The target is the tail terminator from Bantamvirus.

Target sequence: MSETTRARSDRRLEFLSSLLVTGVAAANYWAVDIDEVTVDHGEHGIVYLSVTLGPLEPCDFEPKAITLGDIEGALNLVKLGEIEFFNPGYRREPTAARMKLLDETDGWDSDYDAWDADCILQIAMFGEIAYG

Starting nanobody, numbered sequentially along the chain: QVQLVETGGGLVQAGGSLRLSCAASGNISSIVIMGWFRQAPGKQRELVAAILNRGATQYADSVKGRFTISRDNTKGSVYLQMNSLKPEDTAVYYCAAVQAGGPSLRFAYWGRGTQVTVSS

Here is the predicted structure of the unmutated complex.
């Protein structure tokens, strides 16, 4: 497994980066972006490999770098039914079925929104939805 | 739809400064990244600077320490302060934006560009 450092496909890498950044943009009510690791991805722009998030309110949580692997882990938790949503029906939720389709198609056959990405980011950060 | 309009280009002597502005209008609440690209004659278009909607910034190595990107969160405007300008900075500068929720971070919206010319 240590030799599985072969890069994700470009399509996979771009999708996970887009999901991460969409979540960070949606998370302005609970987090601040304090550092980023990126790579230049040819003529199509920048791929974000990680974003370090800190709290808006001092000491709410320790800053943590969220990687693309953490995003994959969060997607897996939702797909396995491991995540509890407190207000079903109040907003369209990132249900297991929806997240499976999103993950299997690298975002190409899905209509996820900023709320979905925020939820995935929180799960990556905390293992649960802690805000909103 | 998002519309981007650049201003602030012009002619300046080497060592001088210019400030570019980009006004965004339309559905700007979904924009996650704004940035500046440039294209010199005979060269490929290149990213100069980008800013996430929350203030995190990225710069091309060739402009680090000289250029500063910033954003007015209330107006959806983005700025590029260009100091210590060199003839090599001569190019058309384009404002560009990325919307949330796609399968990649693609700059889908582009301004018409503004010419920056640095004379020796």
């Amino acid at each position: 497994m240590s030799e599985t450092t072969r890069a994700r496909s470009d399509r996979r890498l771009e999708f996970l980066s887009s999901l991460l950044v969409t979540g960070v943009a949606a998370a302005n009510y609970w987090a601040v972006d304090i550092d980023e690791v990126t790579v230049d991805h040819g003529e199509h722009g920048i791929v974000y490999l990680s974003v370090t998030l800190g709290p808006l309110e001092p000491c709410d949580f320790e800053p943590k770098a969220i990687t693309l692997g953490d995003i994959e882990g969060a997607l897996n938790l939702v797909k396995l039914g491991e995540i509890e949503f407190f207000n079903p029906g109040y907003r369209r939720e990132p249900t297991a079925a929806r997240m499976k389709l999103l993950d299997e198609t690298d975002g190409w056959d899905s209509d996820y929104d900023a709320w979905d990405a925020d939820c995935i980011l929180q799960i990556a950060m905390f293992g649960e939805i802690a805000y909103g | 739809q998002v519309q981007l309009v650049e201003t602030g280009g012009g002619l300046v002597q080497a060592g001088g400064s210019l400030r570019l502005s980009c006004a965004a209008s339309g559905n700007i609440s979904s924009i996650v990244i704004m940035g500046w690209f440039r294209q010199a004659p005979g060269k490929q278009r290149e990213l100069v600077a980008a800013i996430l909607n929350r203030g995190a910034t990225q710069y091309a190595d060739s402009v680090k320490g000289r250029f500063t990107i910033s954003r007015d969160n209330t107006k959806g405007s983005v700025y590029l302060q260009m100091n210590s300008l060199k003839p090599e900075d001569t190019a058309v500068y384009y404002c560009a934006a990325v919307q949330a929720g796609g399968p990649s971070l693609r700059f889908a919206y582009w301004g018409r560009g503004t010419q920056v010319t640095v004379s020796s």

All structures and binding effects described here are computed, not measured in a laboratory.

The first variant makes Arg54→Asn/Gln99→Asp/Gly101→Asn/Pro103→Arg in the starting nanobody, the initial parent. Arg54 in CDR2 hydrogen-bonds to the target backbone at Val24, Ala27 and Ala31. In CDR3, Gln99 has no consistent partner, Gly101's backbone bonds to target Thr22, and Pro103 rests on target Gly107 and Trp108 while pairing backbones with Phe15. Predicted binding is weaker, and the parent stays. No reliable pose emerges, and no single mutation can be blamed.

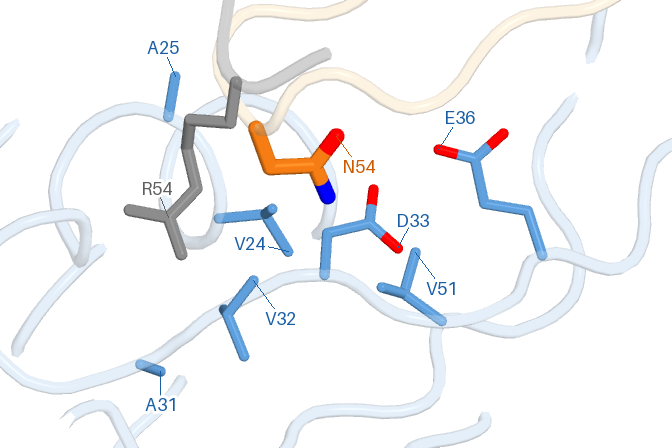
Arg54→Asn overlaid on the parent's pose near target Val24, Ala31 and Asp33, with the old side chain gray, the new one orange and target residues blue. Only one of the repeated predictions is pictured each time, with dashes for its possible hydrogen bonds; some don't hold up in repeat predictions, and the text doesn't count them.

Arg54→Glu/Pro103→Arg changes the CDR2 arginine that bonds to the target backbone and the CDR3 proline beside target Trp108. The variant ranks lower and is dropped. Its placement is uncertain. Glutamate cannot donate hydrogen bonds as arginine does, which may matter, but the two mutations are not separated.

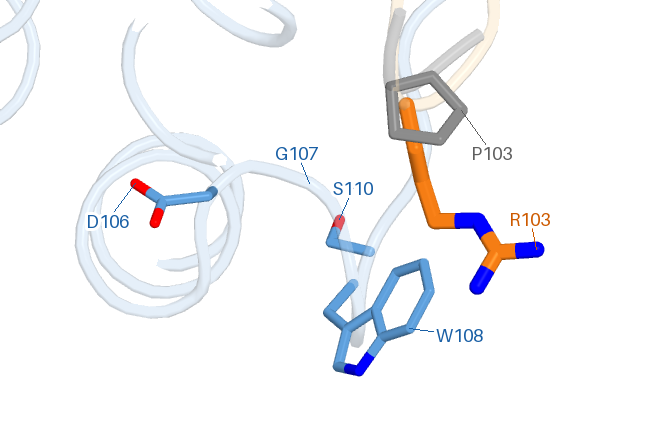
Pro103→Arg near target Asp106, Gly107 and Trp108.

Val32→Ile/Leu105→Arg alters two hydrophobic contacts with a target helix. The binder's Val32, in CDR1, touches target Val21 and Ala25, while Leu105 in CDR3 lies against Ser17, Ser18, Val21 and Tyr48. Binding is predicted to weaken, with no dependable pose. A charge on this largely nonpolar patch is a plausible cause, though the larger isoleucine may contribute.

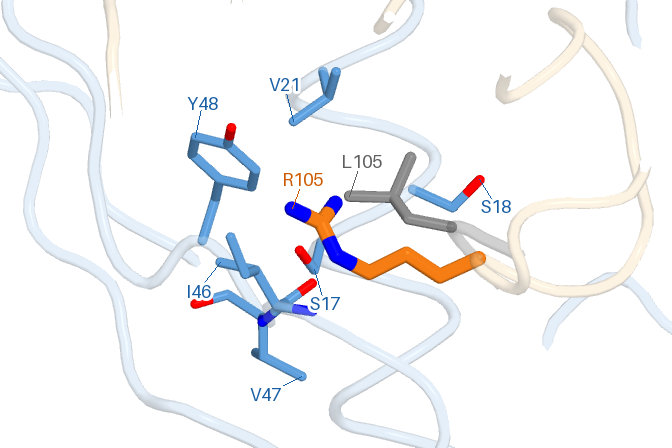
Leu105→Arg overlaid on the parent's pose near target Ser17, Val21 and Tyr48.

Leu105→Phe changes only the leucine between that helix and the target's strand residue Tyr48. It ranks lower, and the model cannot place it with confidence. Phenylalanine is also hydrophobic, so the site probably selects for leucine's size and branched shape as well.

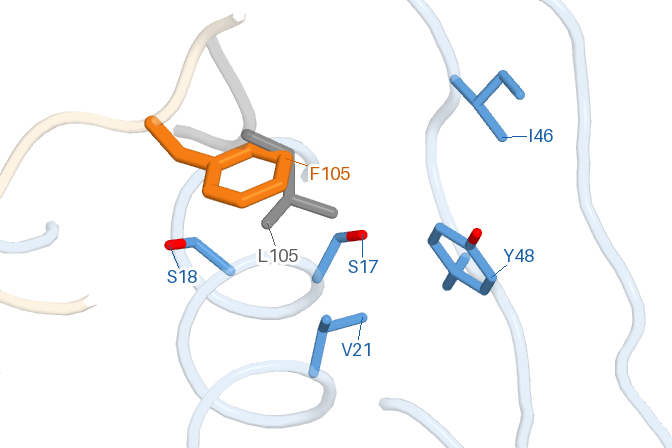
Leu105→Phe overlaid on the parent's pose near target Ser18, Val21 and Tyr48.

Pro103→Phe replaces the proline against the target's Gly107–Trp108 loop. Predicted binding is weaker. Without a settled pose the reason is unclear, but a broad, rigid ring may fit poorly beside that loop.

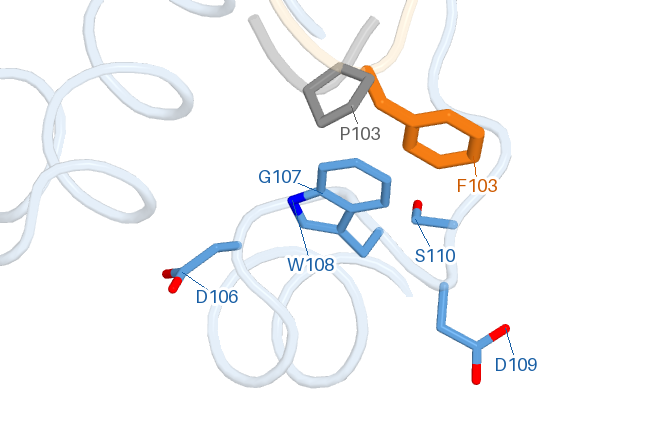
Pro103→Phe overlaid on the parent's pose near target Gly107 and Trp108.

Leu52→Phe enlarges a CDR2 residue that touches target Tyr48. The variant ranks below the parent and finds no clear binding position. The space may suit a compact aliphatic side chain better than an aromatic one.

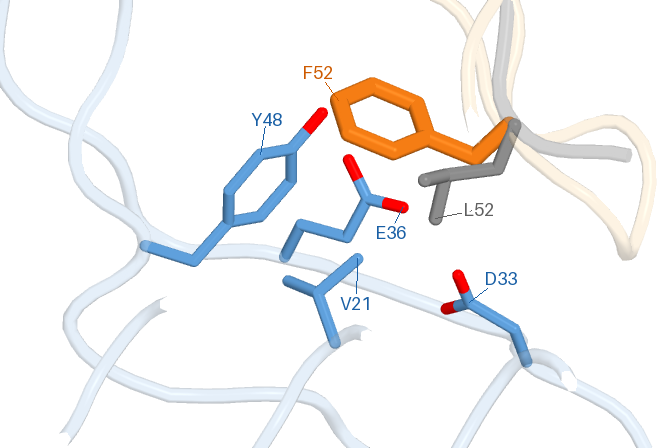
Leu52→Phe overlaid on the parent's pose near target Val21, Asp33 and Tyr48.

Val32→Thr/Gly101→Asp/Ser104→Gly/Leu105→Arg changes four residues along the target helix, whose contacts include Ala25, Thr22, Glu14 and Val21, respectively. Predicted binding is weaker, so the starting nanobody remains the parent. The pose is unresolved. Making two hydrophobic contacts polar could explain this, as could disturbing the CDR3 backbone.

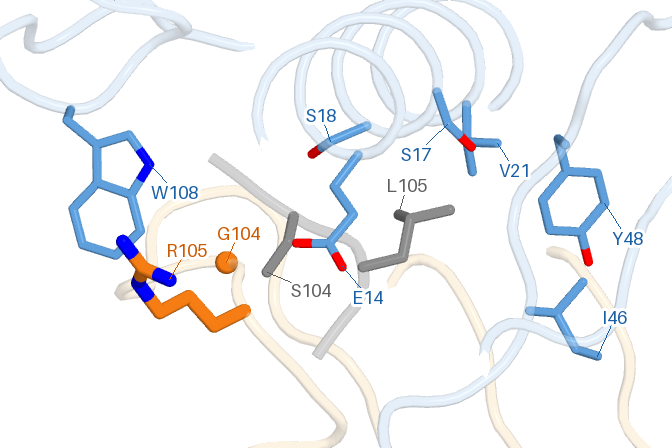
Leu105→Arg and Ser104→Gly overlaid on the parent's pose near target Glu14, Val21 and Tyr48.

Ala100→Pro changes a CDR3 residue that only grazes target Thr22. Predicted binding is stronger, and this variant becomes the parent. Proline makes equally little contact, but CDR2 shifts: Leu52 trades target Tyr48 for Val24, Asp33 and Val51, and Arg54 leaves target Asn28. Proline restricts backbone rotation, so it may help by holding CDR3 in a suitable shape.

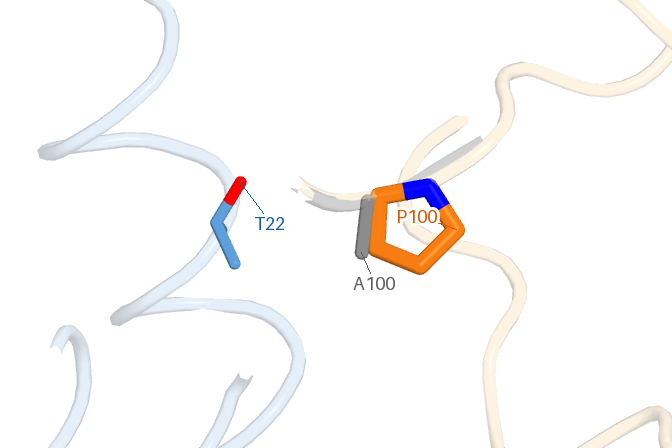
Ala100→Pro beside target Thr22.

Gly55→Lys/Phe107→Leu alters a CDR2 glycine whose backbone bonds to target Asp33 and a CDR3 residue that brushes target Ile46. The variant ranks lower and is set aside. Lys55 keeps the backbone bond, but Leu107 has no lasting contact, and the binder's Asn53 loses its hydrogen bonds to target Val24 and Asp33. New contacts, including framework Phe37 on target Ile46, apparently do not compensate.

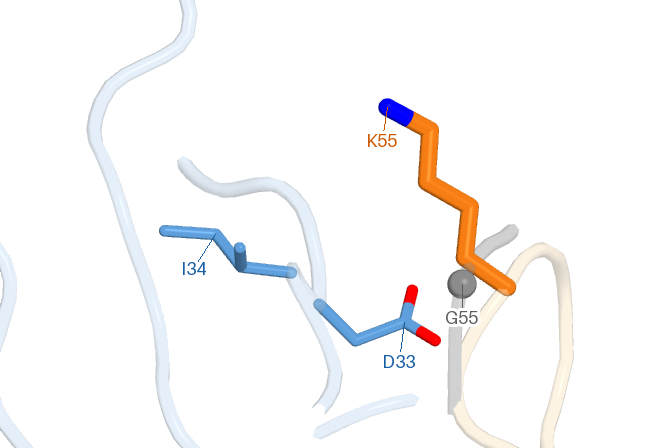
Gly55→Lys near target Asp33 and Ile34.

In Ala50→Lys/Gly102→Phe/Ser104→Glu/Leu105→Asn, the original Ala50 in CDR2 lightly touches target Ile46, and Gly102's backbone bonds to target Ser18 and Tyr112. Ser104 meets target Glu14, and Leu105 covers Val21. Predicted binding is much weaker, and no trustworthy pose results. Losing the leucine and placing a negative charge beside Glu14 are both possible causes.

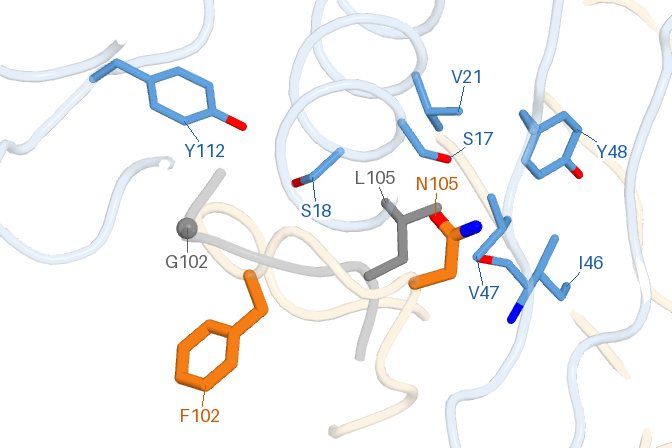
Leu105→Asn and Gly102→Phe overlaid on the parent's pose near target Ser18, Val21 and Tyr112.

Arg54→Tyr/Thr57→Ser/Gly101→Glu/Leu105→Pro spans CDR2 and CDR3. In this parent, Arg54 touches the target's Val32 and bonds through its backbone to Asp33. The backbones of Thr57 and Gly101 bond to target Glu36 and Thr22, and Leu105 sits on the helix. The variant ranks far lower, with its position in doubt. Proline removes leucine's reach and a backbone hydrogen-bond donor, a likely cost, but the result says little about each mutation individually.

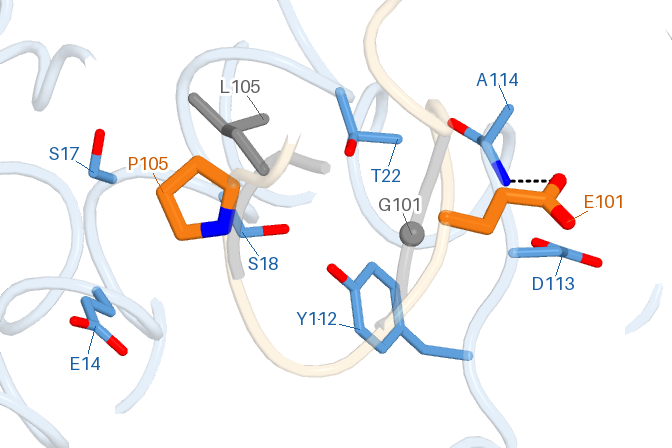
Leu105→Pro and Gly101→Glu near target Ser17, Ser18 and Thr22.

Gly102→Val adds a side chain where the binder's backbone bonds to target Ser18 and Tyr112. Predicted binding is weaker. Both bonds survive, while Asn53 in CDR2 loses its backbone bond to target Asp33. The local contacts do not explain the result.

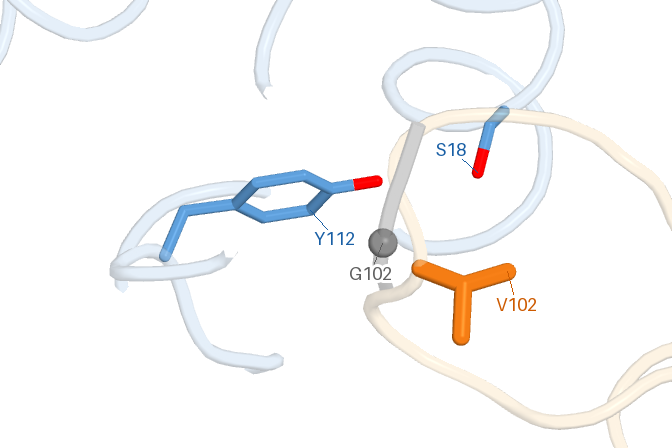
Gly102→Val near target Ser18 and Tyr112.

Asn53→Lys/Gly101→Lys replaces the asparagine bonded to target Val24 and Asp33 and the glycine bonded to Thr22. This variant ranks far below the parent and cannot be placed reliably. Long, charged side chains may be hard to accommodate so close to the helix, though either mutation could be responsible.

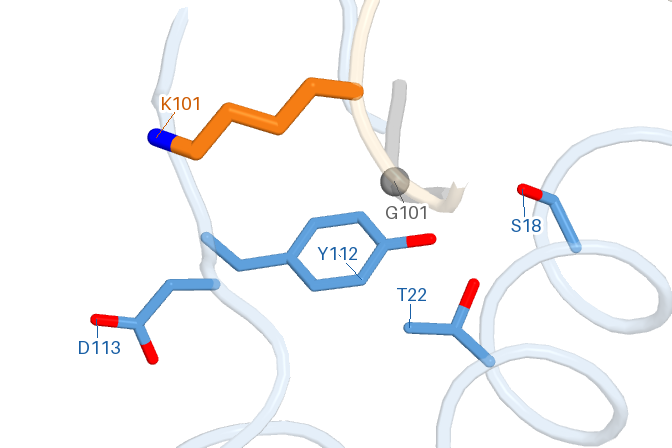
Gly101→Lys overlaid on the parent's pose near target Ser18, Thr22 and Tyr112.

Ser104→Gly/Leu105→Asn changes the serine against target Glu14 and the leucine against Ser18, Val21 and Tyr48. Predicted binding is much weaker, leaving the Ala100→Pro design as parent. No convincing pose forms. Asparagine is near leucine in size but polar, so lost hydrophobic contact is a likely reason, perhaps compounded by glycine's flexibility.

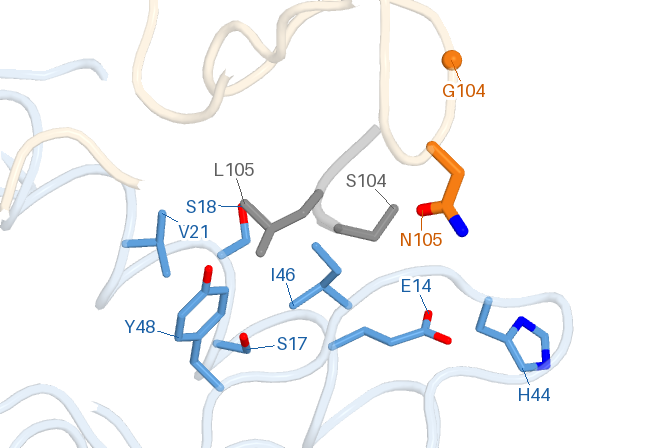
Leu105→Asn and Ser104→Gly overlaid on the parent's pose near target Glu14, Val21 and Tyr48.

Gln58→His/Pro103→Arg changes a CDR2 glutamine that hydrogen-bonds to target Thr38 and the proline on target Trp108. Predicted binding is much stronger, and the variant becomes the parent. His58 keeps the Thr38 bond. Arg103 preserves the backbone pairing with target Phe15 and lies along both Gly107 and Trp108. Meanwhile, Leu52 moves onto target Val21 and Tyr48, and Asn53 gives up two earlier hydrogen bonds but rests against Val24.

Arginine's long, flexible side chain may suit this acidic target loop, although His58 could share the credit. The earlier variants containing Arg103 also replaced Arg54 and lacked Pro100 and His58, so its effect probably depends on context.

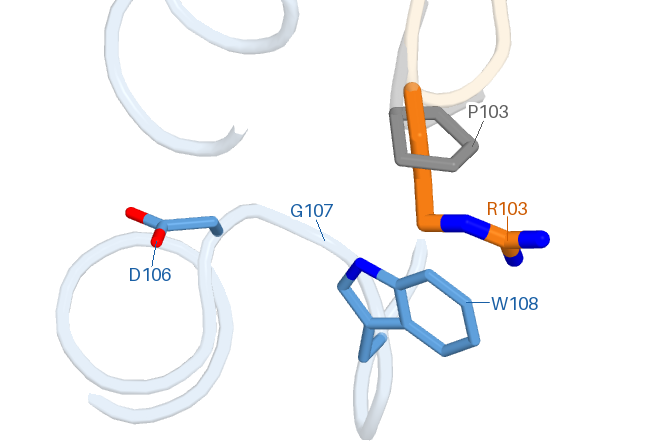
Pro103→Arg near target Asp106, Gly107 and Trp108.

In Asn53→Leu/Arg54→Tyr/Gly102→Val/Ala108→Gln, the original Asn53 touches target Val24 and hydrogen-bonds to Asn28 and Asp33, while Arg54 lies against target Asn28 and Val32. Gly102 bonds to target Ser18 and Tyr112, and Ala108 in CDR3 has no regular partner. The variant ranks higher and is carried forward.

Leu53 now touches target Ala25, and Tyr54 covers target Asn28, Val32 and Asp33, keeping the backbone bond to Asp33. Val102 gives up the Ser18 bond but keeps the one to Tyr112 and rests against that residue. Gln108 makes no persistent contact. Thr57 gains backbone pairing with target Asp35 and Val37, while Pro100 and Gly101 lose contact with Thr22. Added nonpolar contact and backbone pairing may explain the gain, but no mutation is isolated. Val102 alone ranked lower in an earlier parent, as did a different combination containing Tyr54.

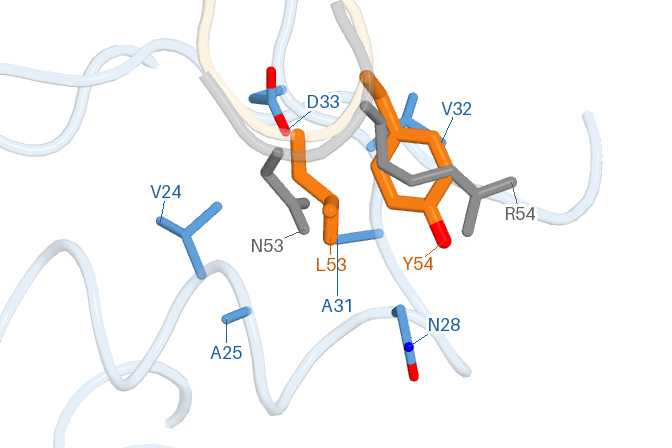
Arg54→Tyr and Asn53→Leu near target Ala25, Asn28, Val32 and Asp33.

The best design overall carries Asn53→Leu/Arg54→Tyr/Gln58→His/Ala100→Pro/Gly102→Val/Pro103→Arg/Ala108→Gln. It ranks far above the starting nanobody, and its interface is predicted with confidence.

Final sequence: QVQLVETGGGLVQAGGSLRLSCAASGNISSIVIMGWFRQAPGKQRELVAAILLYGATHYADSVKGRFTISRDNTKGSVYLQMNSLKPEDTAVYYCAAVQPGVRSLRFQYWGRGTQVTVSS

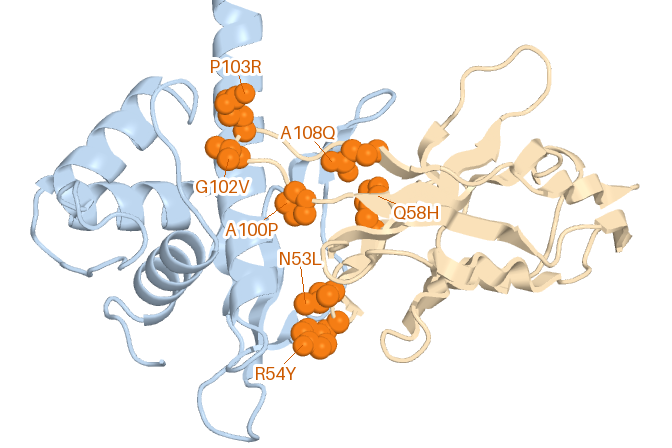
The final complex, with the target pale blue, the binder pale orange and side chains that differ from the start as orange spheres.

The predictions favor aliphatic side chains around the target's Val21, Ala25 and Tyr48, supplied by binder Val32, Ile33, Leu52, Leu53 and Leu105. Phenylalanine at either 52 or 105 ranks lower, as does every combination that makes 105 polar, charged or proline.

Backbone hydrogen bonds carry much of the remaining interface. Binder residues 54–57 follow target Asp33–Val37, with tyrosine at 54 covering the target's Asn28 and Val32 and histidine at 58 bonding to the Val37 backbone. In CDR3, Arg103, Leu105 and Phe107 pair with target Phe15, Ile46 and His44, respectively. Proline is favored at 100, and glycine is the safest choice at 101, although its replacements were tested only in combinations.

At the edges, the modelled complex places binder Arg103 against target Gly107 and Trp108, and forms salt bridges from binder Arg106 and Lys64 to target Glu14 and Glu36. The predictions thus favor keeping positive charge at these outer positions, while avoiding charge or aromatic bulk at 105 and phenylalanine at 52 or 103. Tyr54, Val102 and Arg103 are supported only in combination, so each needs checking again in any new parent.